# Designing a minibinder against a HigA family antidote protein

The target is a HigA family addiction module antidote protein from the Terrabacteria group.

Target sequence: MATSVPIRPGIAVPPGETLAEELEARGLTQRALALRIGKSSRVVNAICRGERAINADTALALESALDGLSAEFWLRLQSDYDLTVARLRARTGKAVS

Starting binder: QINLDNFEDAIKYEIKHPKSLSEKLSLLTMEDAYDDFKKKYDDETLKILMEKYYEGAEKILKENKDASIEEIDDALNKLIDELEKEVNQ

Modelled complex:
Amino acid sequence: MATSVPIRPGIAVPPGETLAEELEARGLTQRALALRIGKSSRVVNAICRGERAINADTALALESALDGLSAEFWLRLQSDYDLTVARLRARTGKAVS
Amino acid sequence: QINLDNFEDAIKYEIKHPKSLSEKLSLLTMEDAYDDFKKKYDDETLKILMEKYYEGAEKILKENKDASIEEIDDALNKLIDELEKEVNQ
Repeated sequence: MATSVPIRPGIAVPPGETLAEELEARGLTQRALALRIGKSSRVVNAICRGERAINADTALALESALDGLSAEFWLRLQSDYDLTVARLRARTGKAVS
Repeated sequence: QINLDNFEDAIKYEIKHPKSLSEKLSLLTMEDAYDDFKKKYDDETLKILMEKYYEGAEKILKENKDASIEEIDDALNKLIDELEKEVNQ
């Protein structure tokens, strides 16, 4: 088993989980989304797996491809996730003895 | 022989006018691989990777004209993995 420590309940969900849910709800494959946003399927897959961040260019492309979800929505999800993870790492790295 | 100086511009031009959906997939994969690889490898290795990808992808498209988009995309992704494994030996 190569799993890392799971994210605890109540922490901001990686944007990739939201993206995967939206794709399923819309009946779109990762490949179809990749073509719509001008990216490779490898990049879309990495985003959905939480292994690649959504940058501004990608957020704008997602806004154009996925009706109803703005670039600001995606960037806010990414920002909240990054900050939450950094705060958890800082607390864990400074373990209370 | 690939010229790294204008490589990105050449790919962007071709992506706007792909001759097929399979060619578009190949070009998008090449562009994204280039962006990732230039952060990891020196110019000599980067040039080798992109030349081998270009040649391998062209062969995949030429030899698999009747294959599904999914099969083409999978083959292109496997090509990237194999090439990166090769340079890390």

All structures here are models, so every effect on binding is a prediction rather than a measurement.

## I80V

Binder I80, in helix 4, packs against target R42. What happens if it loses a carbon?

Result: Predicted binding is improved, and this variant becomes the incumbent. V80 still packs against R42, which also gains a salt bridge to binder D36. The smaller side chain may let the arginine settle differently.

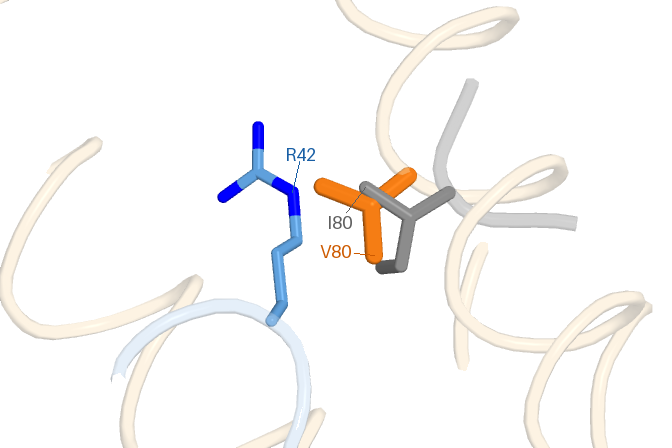
I80V beside target R42, with the old side chain gray, the new one orange and target residues blue. In every panel, a dashed line is a polar contact in that particular model; a bond that most other predictions lack is treated as absent in the text.

## K24L/E31R

In binder helix 2, K24 rests on target L35 and E31 grazes target G38. How do leucine and arginine compare?

Result: The pair is expected to enhance affinity and joins I80V in the incumbent. L24 packs against L35, a natural hydrophobic partner. Binder R31 hydrogen-bonds to the G38 backbone, despite the like charge of target K39 nearby. Binder L28 gains contact with target S40, while the D36 bridge to R42 disappears. Neither swap can take sole credit.

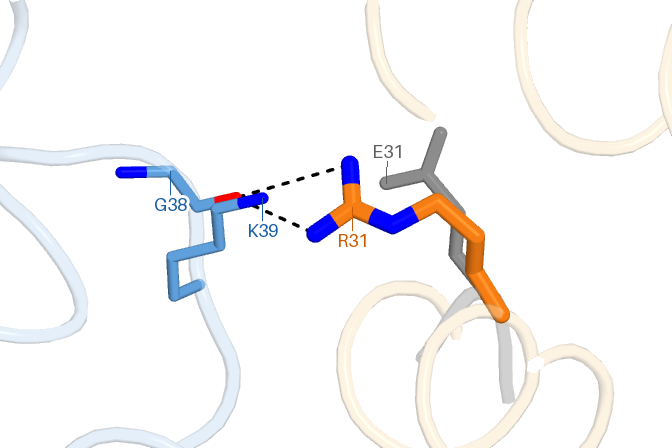
E31R with target G38 and K39.

## L21V

Binder L21, in helix 2, also packs against target L35. Does its length matter?

Result: Predicted binding is unchanged, and the incumbent stays. V21 only brushes L35, suggesting that close packing here is dispensable.

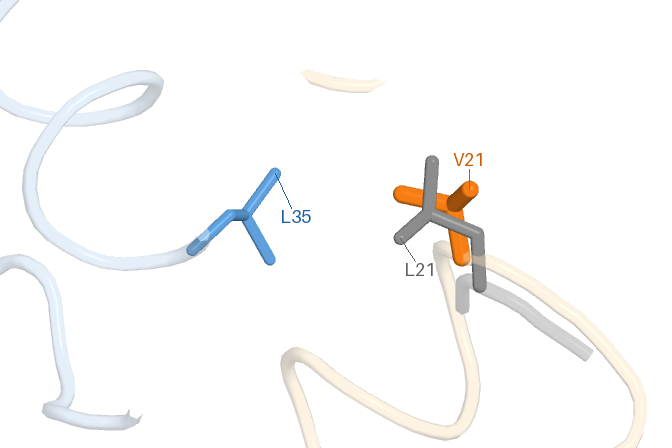
L21V with target L35.

## L21V/K47Q

Binder L21 contacts target L35, whereas K47, in helix 3, has no lasting target partner. What does swapping both do?

Result: The variant roughly ties the incumbent in silico and is not adopted. V21 again skims L35 and Q47 has no stable contact, so the lost charge seems unimportant.

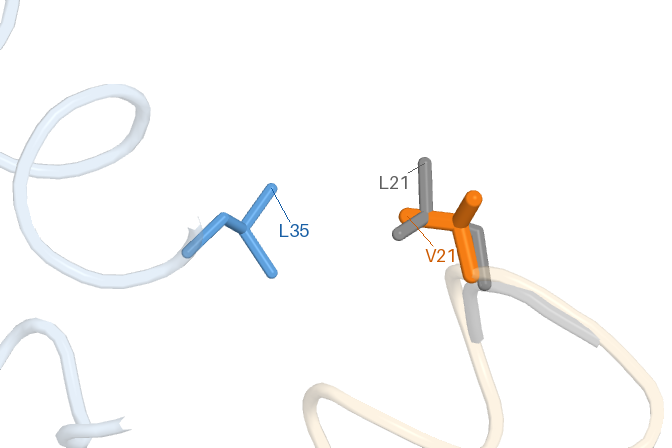
L21V with target L35.

## D36R

Binder D36, in helix 2, forms a salt bridge with target R52. What follows from reversing its charge?

Result: Predicted binding is sharply reduced, so D36 stays. The binder docks differently, and R36 finds no stable partner. Replacing attraction to R52 with repulsion probably disfavors the earlier arrangement.

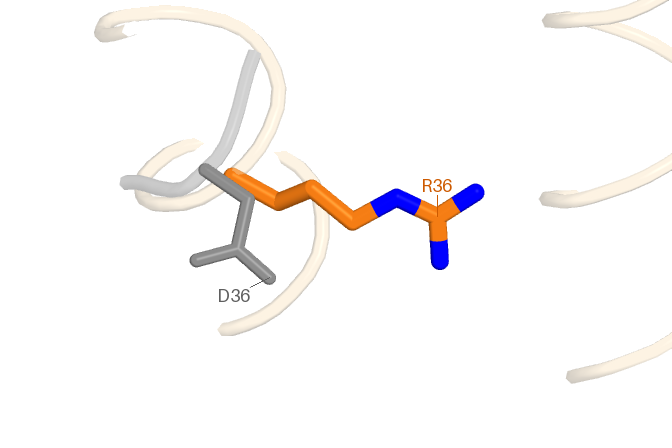
D36R, with the old binder laid onto the new pose and no target residue near enough to draw.

## L24A

Binder L24 lies against target L35. How does alanine fare there?

Result: The swap is expected to hurt and is dropped. A24 no longer holds contact with L35, and binder L28 loses target S40. Leucine's reach probably helps seat this stretch of helix.

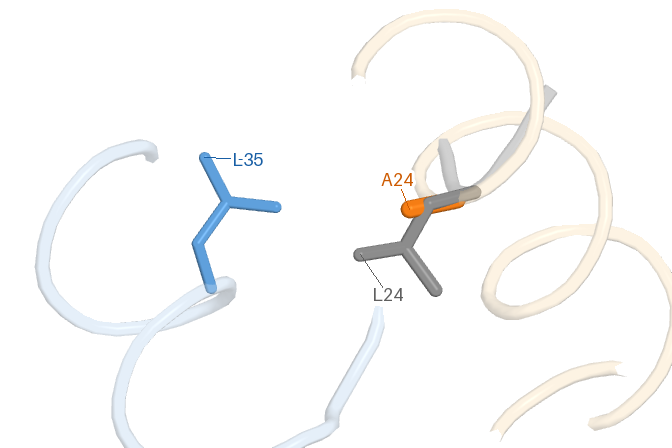
L24A with target L35.

## E70N

Binder E70, in helix 4, packs against target R31. What is the effect of a shorter, neutral amide?

Result: It is expected to reduce affinity greatly, and E70 stays. N70 hardly reaches the arginine. Glutamate likely supplies both packing and favorable charge, even without a modeled salt bridge.

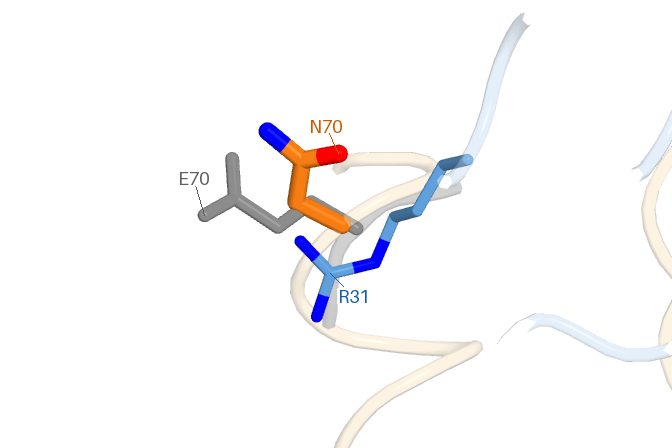
E70N with target R31.

## D73E

Binder D73, in helix 4, packs against and salt-bridges target R31, and hydrogen-bonds to target S41. What does a longer acid do?

Result: The variant underperforms badly in silico and is discarded. E73 makes the same contacts, so they do not explain the loss. The extra methylene may strain their geometry.

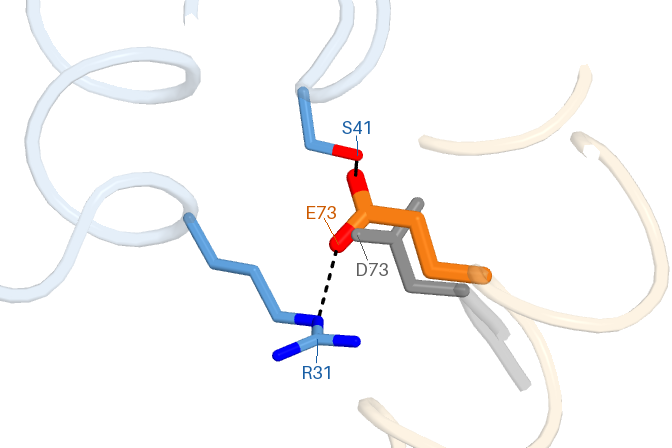
D73E with target R31 and S41.

## L25P/D36Y

In binder helix 2, L25 packs against target L35 and D36 pairs with target R52. How do proline and tyrosine perform?

Result: Predicted binding falls steeply, and the incumbent stands. No reliable docking emerges. Proline can disrupt a helix and tyrosine cannot form the salt bridge, but this variant cannot separate those effects.

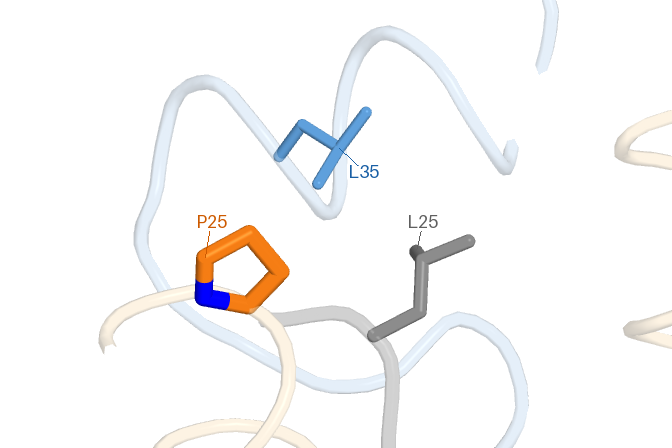
L25P with target L35, the variant laid onto the earlier design's pose.

## E70T

Binder E70 leans on target R31. What changes with a small hydroxyl side chain?

Result: This is expected to hurt, though less than asparagine, and E70 remains. T70 packs against the arginine and hydrogen-bonds to it, which may partly offset the missing charge.

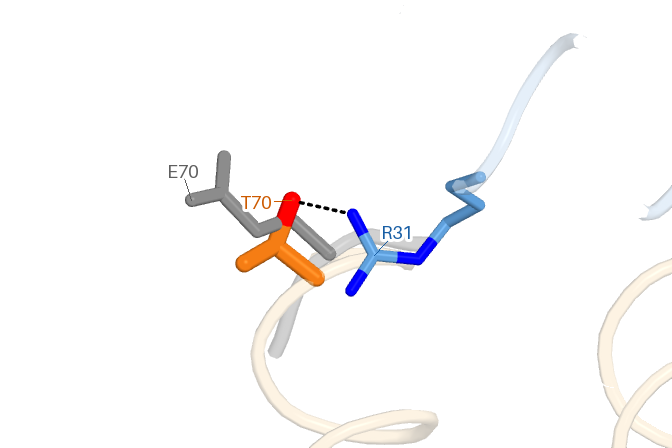
E70T with target R31.

## D32E/D73E

Binder D32, in helix 2, hydrogen-bonds to the side chain and backbone of target S40 and packs against S40 and V43. Binder D73 engages target R31 and S41. What if both acids grow?

Result: The pair is expected to reduce affinity severely and is rejected. The binder's placement becomes uncertain. D73E is already costly alone, so the share due to D32E cannot be read here.

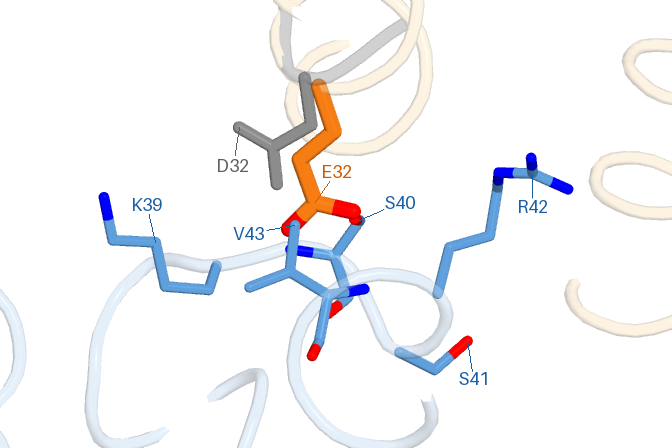
D32E with target residues K39 through V43, the variant laid onto the earlier design's pose.

## L28A

Binder L28, in helix 2, covers the target loop at G38, K39 and S40. How much does its bulk matter?

Result: Predicted binding is greatly reduced, so leucine stays. A28 touches only K39, and is probably too small to fill the space against the loop.

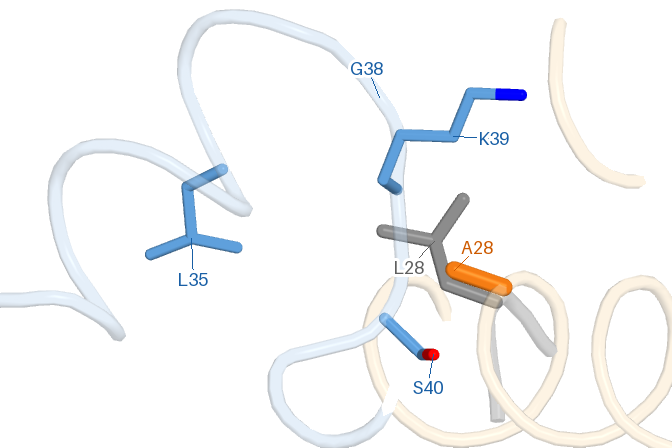
L28A with target L35, G38, K39 and S40.

## E14A/E71V

Neither binder E14, in helix 1, nor E71, in helix 4, keeps contact with the target. What does making them nonpolar do?

Result: Predicted binding is essentially unchanged, and the incumbent is retained. A14 and V71 have no lasting partners either. Acids seem to help through their placement more than through overall charge.

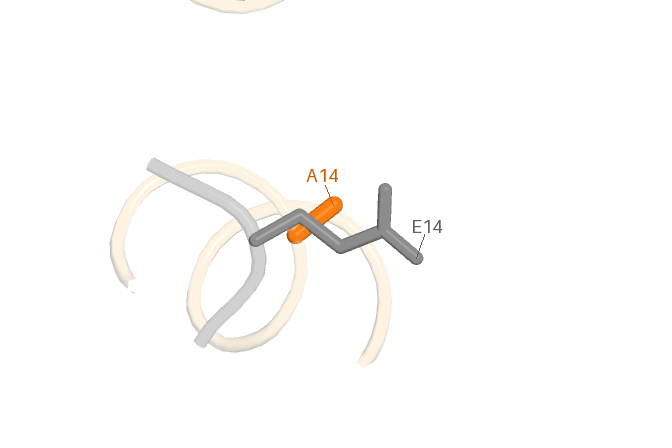
E14A, with no target residue near enough to draw.

## D32E

Binder D32 hydrogen-bonds to target S40 and packs against S40 and V43. What happens when it alone is lengthened?

Result: The swap is expected to hurt greatly and is set aside. E32 keeps the packing but loses the hydrogen bonds. Aspartate's shorter reach apparently places the carboxylate where the loop can bond to it.

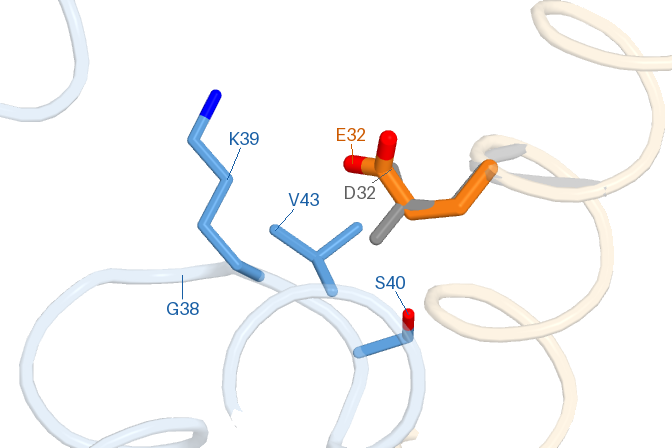
D32E with target G38, K39, S40 and V43.

## D36Y

Binder D36 pairs with the charge of target R52. How does tyrosine behave here without another swap?

Result: The variant falls far behind the incumbent in silico and is dropped. Its docking is unreliable even with L25 intact. Losing the salt bridge is the likely cause, perhaps compounded by the ring's bulk.

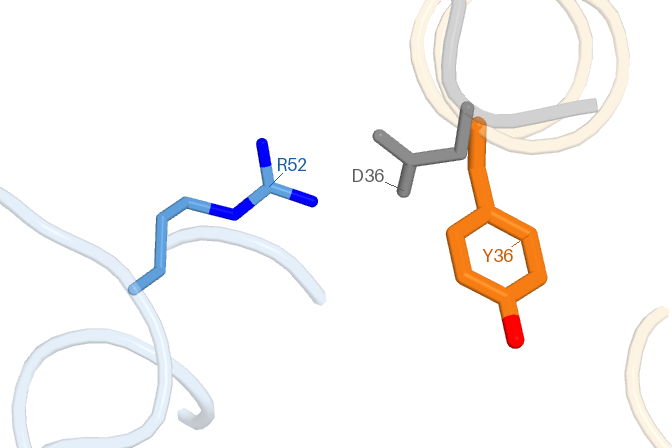
D36Y with target R52, the variant laid onto the earlier design's pose.

## L24M/E70Y

Binder L24 packs against target L35, and E70 against target R31. What do methionine and tyrosine offer?

Result: Together they are expected to reduce affinity substantially, and neither is kept. M24 has no stable contact, and binder L28 loses target S40, as with L24A. Y70 still packs against the arginine but lacks a negative charge. Either swap, or both, could be responsible.

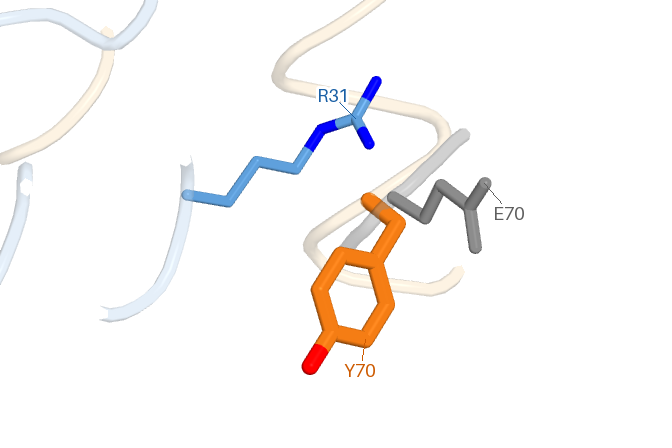
E70Y with target R31.

## D73Q

Binder D73 links target R31 and S41. What comes of a neutral amide in its place?

Result: Predicted binding is much reduced, and D73 remains. The model yields no dependable docking. Glutamine removes the charge and adds length, and the D73E result suggests that length alone is costly.

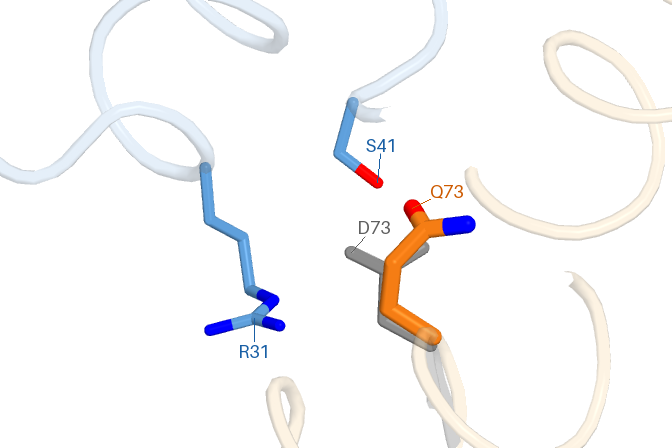
D73Q with target R31 and S41, the variant laid onto the earlier design's pose.

## L28I/D36N

Binder L28 packs along target G38 to S40, and D36 salt-bridges target R52. How do similarly sized replacements compare?

Result: The variant underperforms heavily in silico and is not adopted. Its position on the target is unresolved. Asparagine lacks the charge, like every replacement tried at 36, while isoleucine branches closer to the backbone. Their separate effects are unknown.

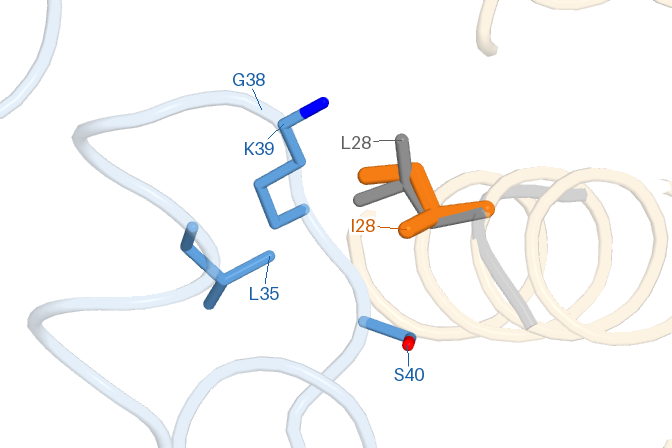
L28I with target L35, G38, K39 and S40, the variant laid onto the earlier design's pose.

## The final design

The best design carries K24L/E31R/I80V. It far outperforms the starting binder in silico, and its interface is modeled with confidence.

Final binder: QINLDNFEDAIKYEIKHPKSLSELLSLLTMRDAYDDFKKKYDDETLKILMEKYYEGAEKILKENKDASIEEIDDALNKLVDELEKEVNQ

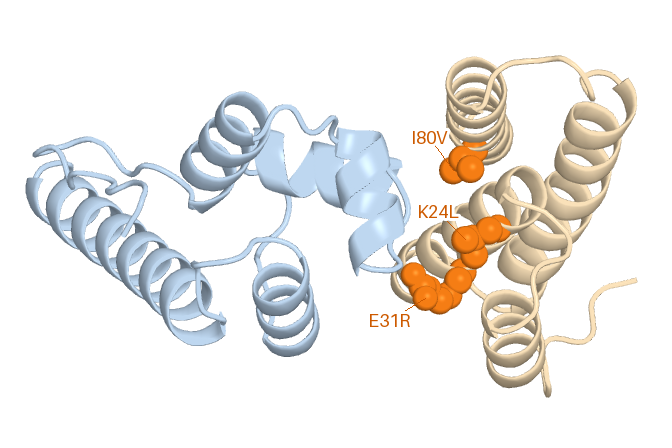
The final complex, with the target pale blue, the binder pale orange and side chains that differ from the start as orange spheres.

## What this target wants

The predictions favor acids facing the target's arginines: binder D36 at R52, and E70 and D73 at R31. Binder D74 and D81 also salt-bridge target R31 and R42, respectively, and N77 hydrogen-bonds to target S41, though these positions are untested. Length matters as well as charge, with aspartate preferred over glutamate at 73 and at 32, where it bonds to target S40.

Along binder helix 2, the models favor leucine at 24 against target L35 and at 28 against the G38 to S40 loop. L21 and L25 complete the packing on L35, with valine tolerated at 21. Binder R31 bonds to the target's G38 backbone, but its own contribution is not isolated. In helix 4, valine is preferred over isoleucine at 80, beside target R42.

The predictions argue against removing or reversing the charge at 36, 70 or 73, lengthening D32 or D73, and trimming L24 or L28 to alanine. The swaps tried away from the interface, at 14, 47 and 71, offer no predicted gain.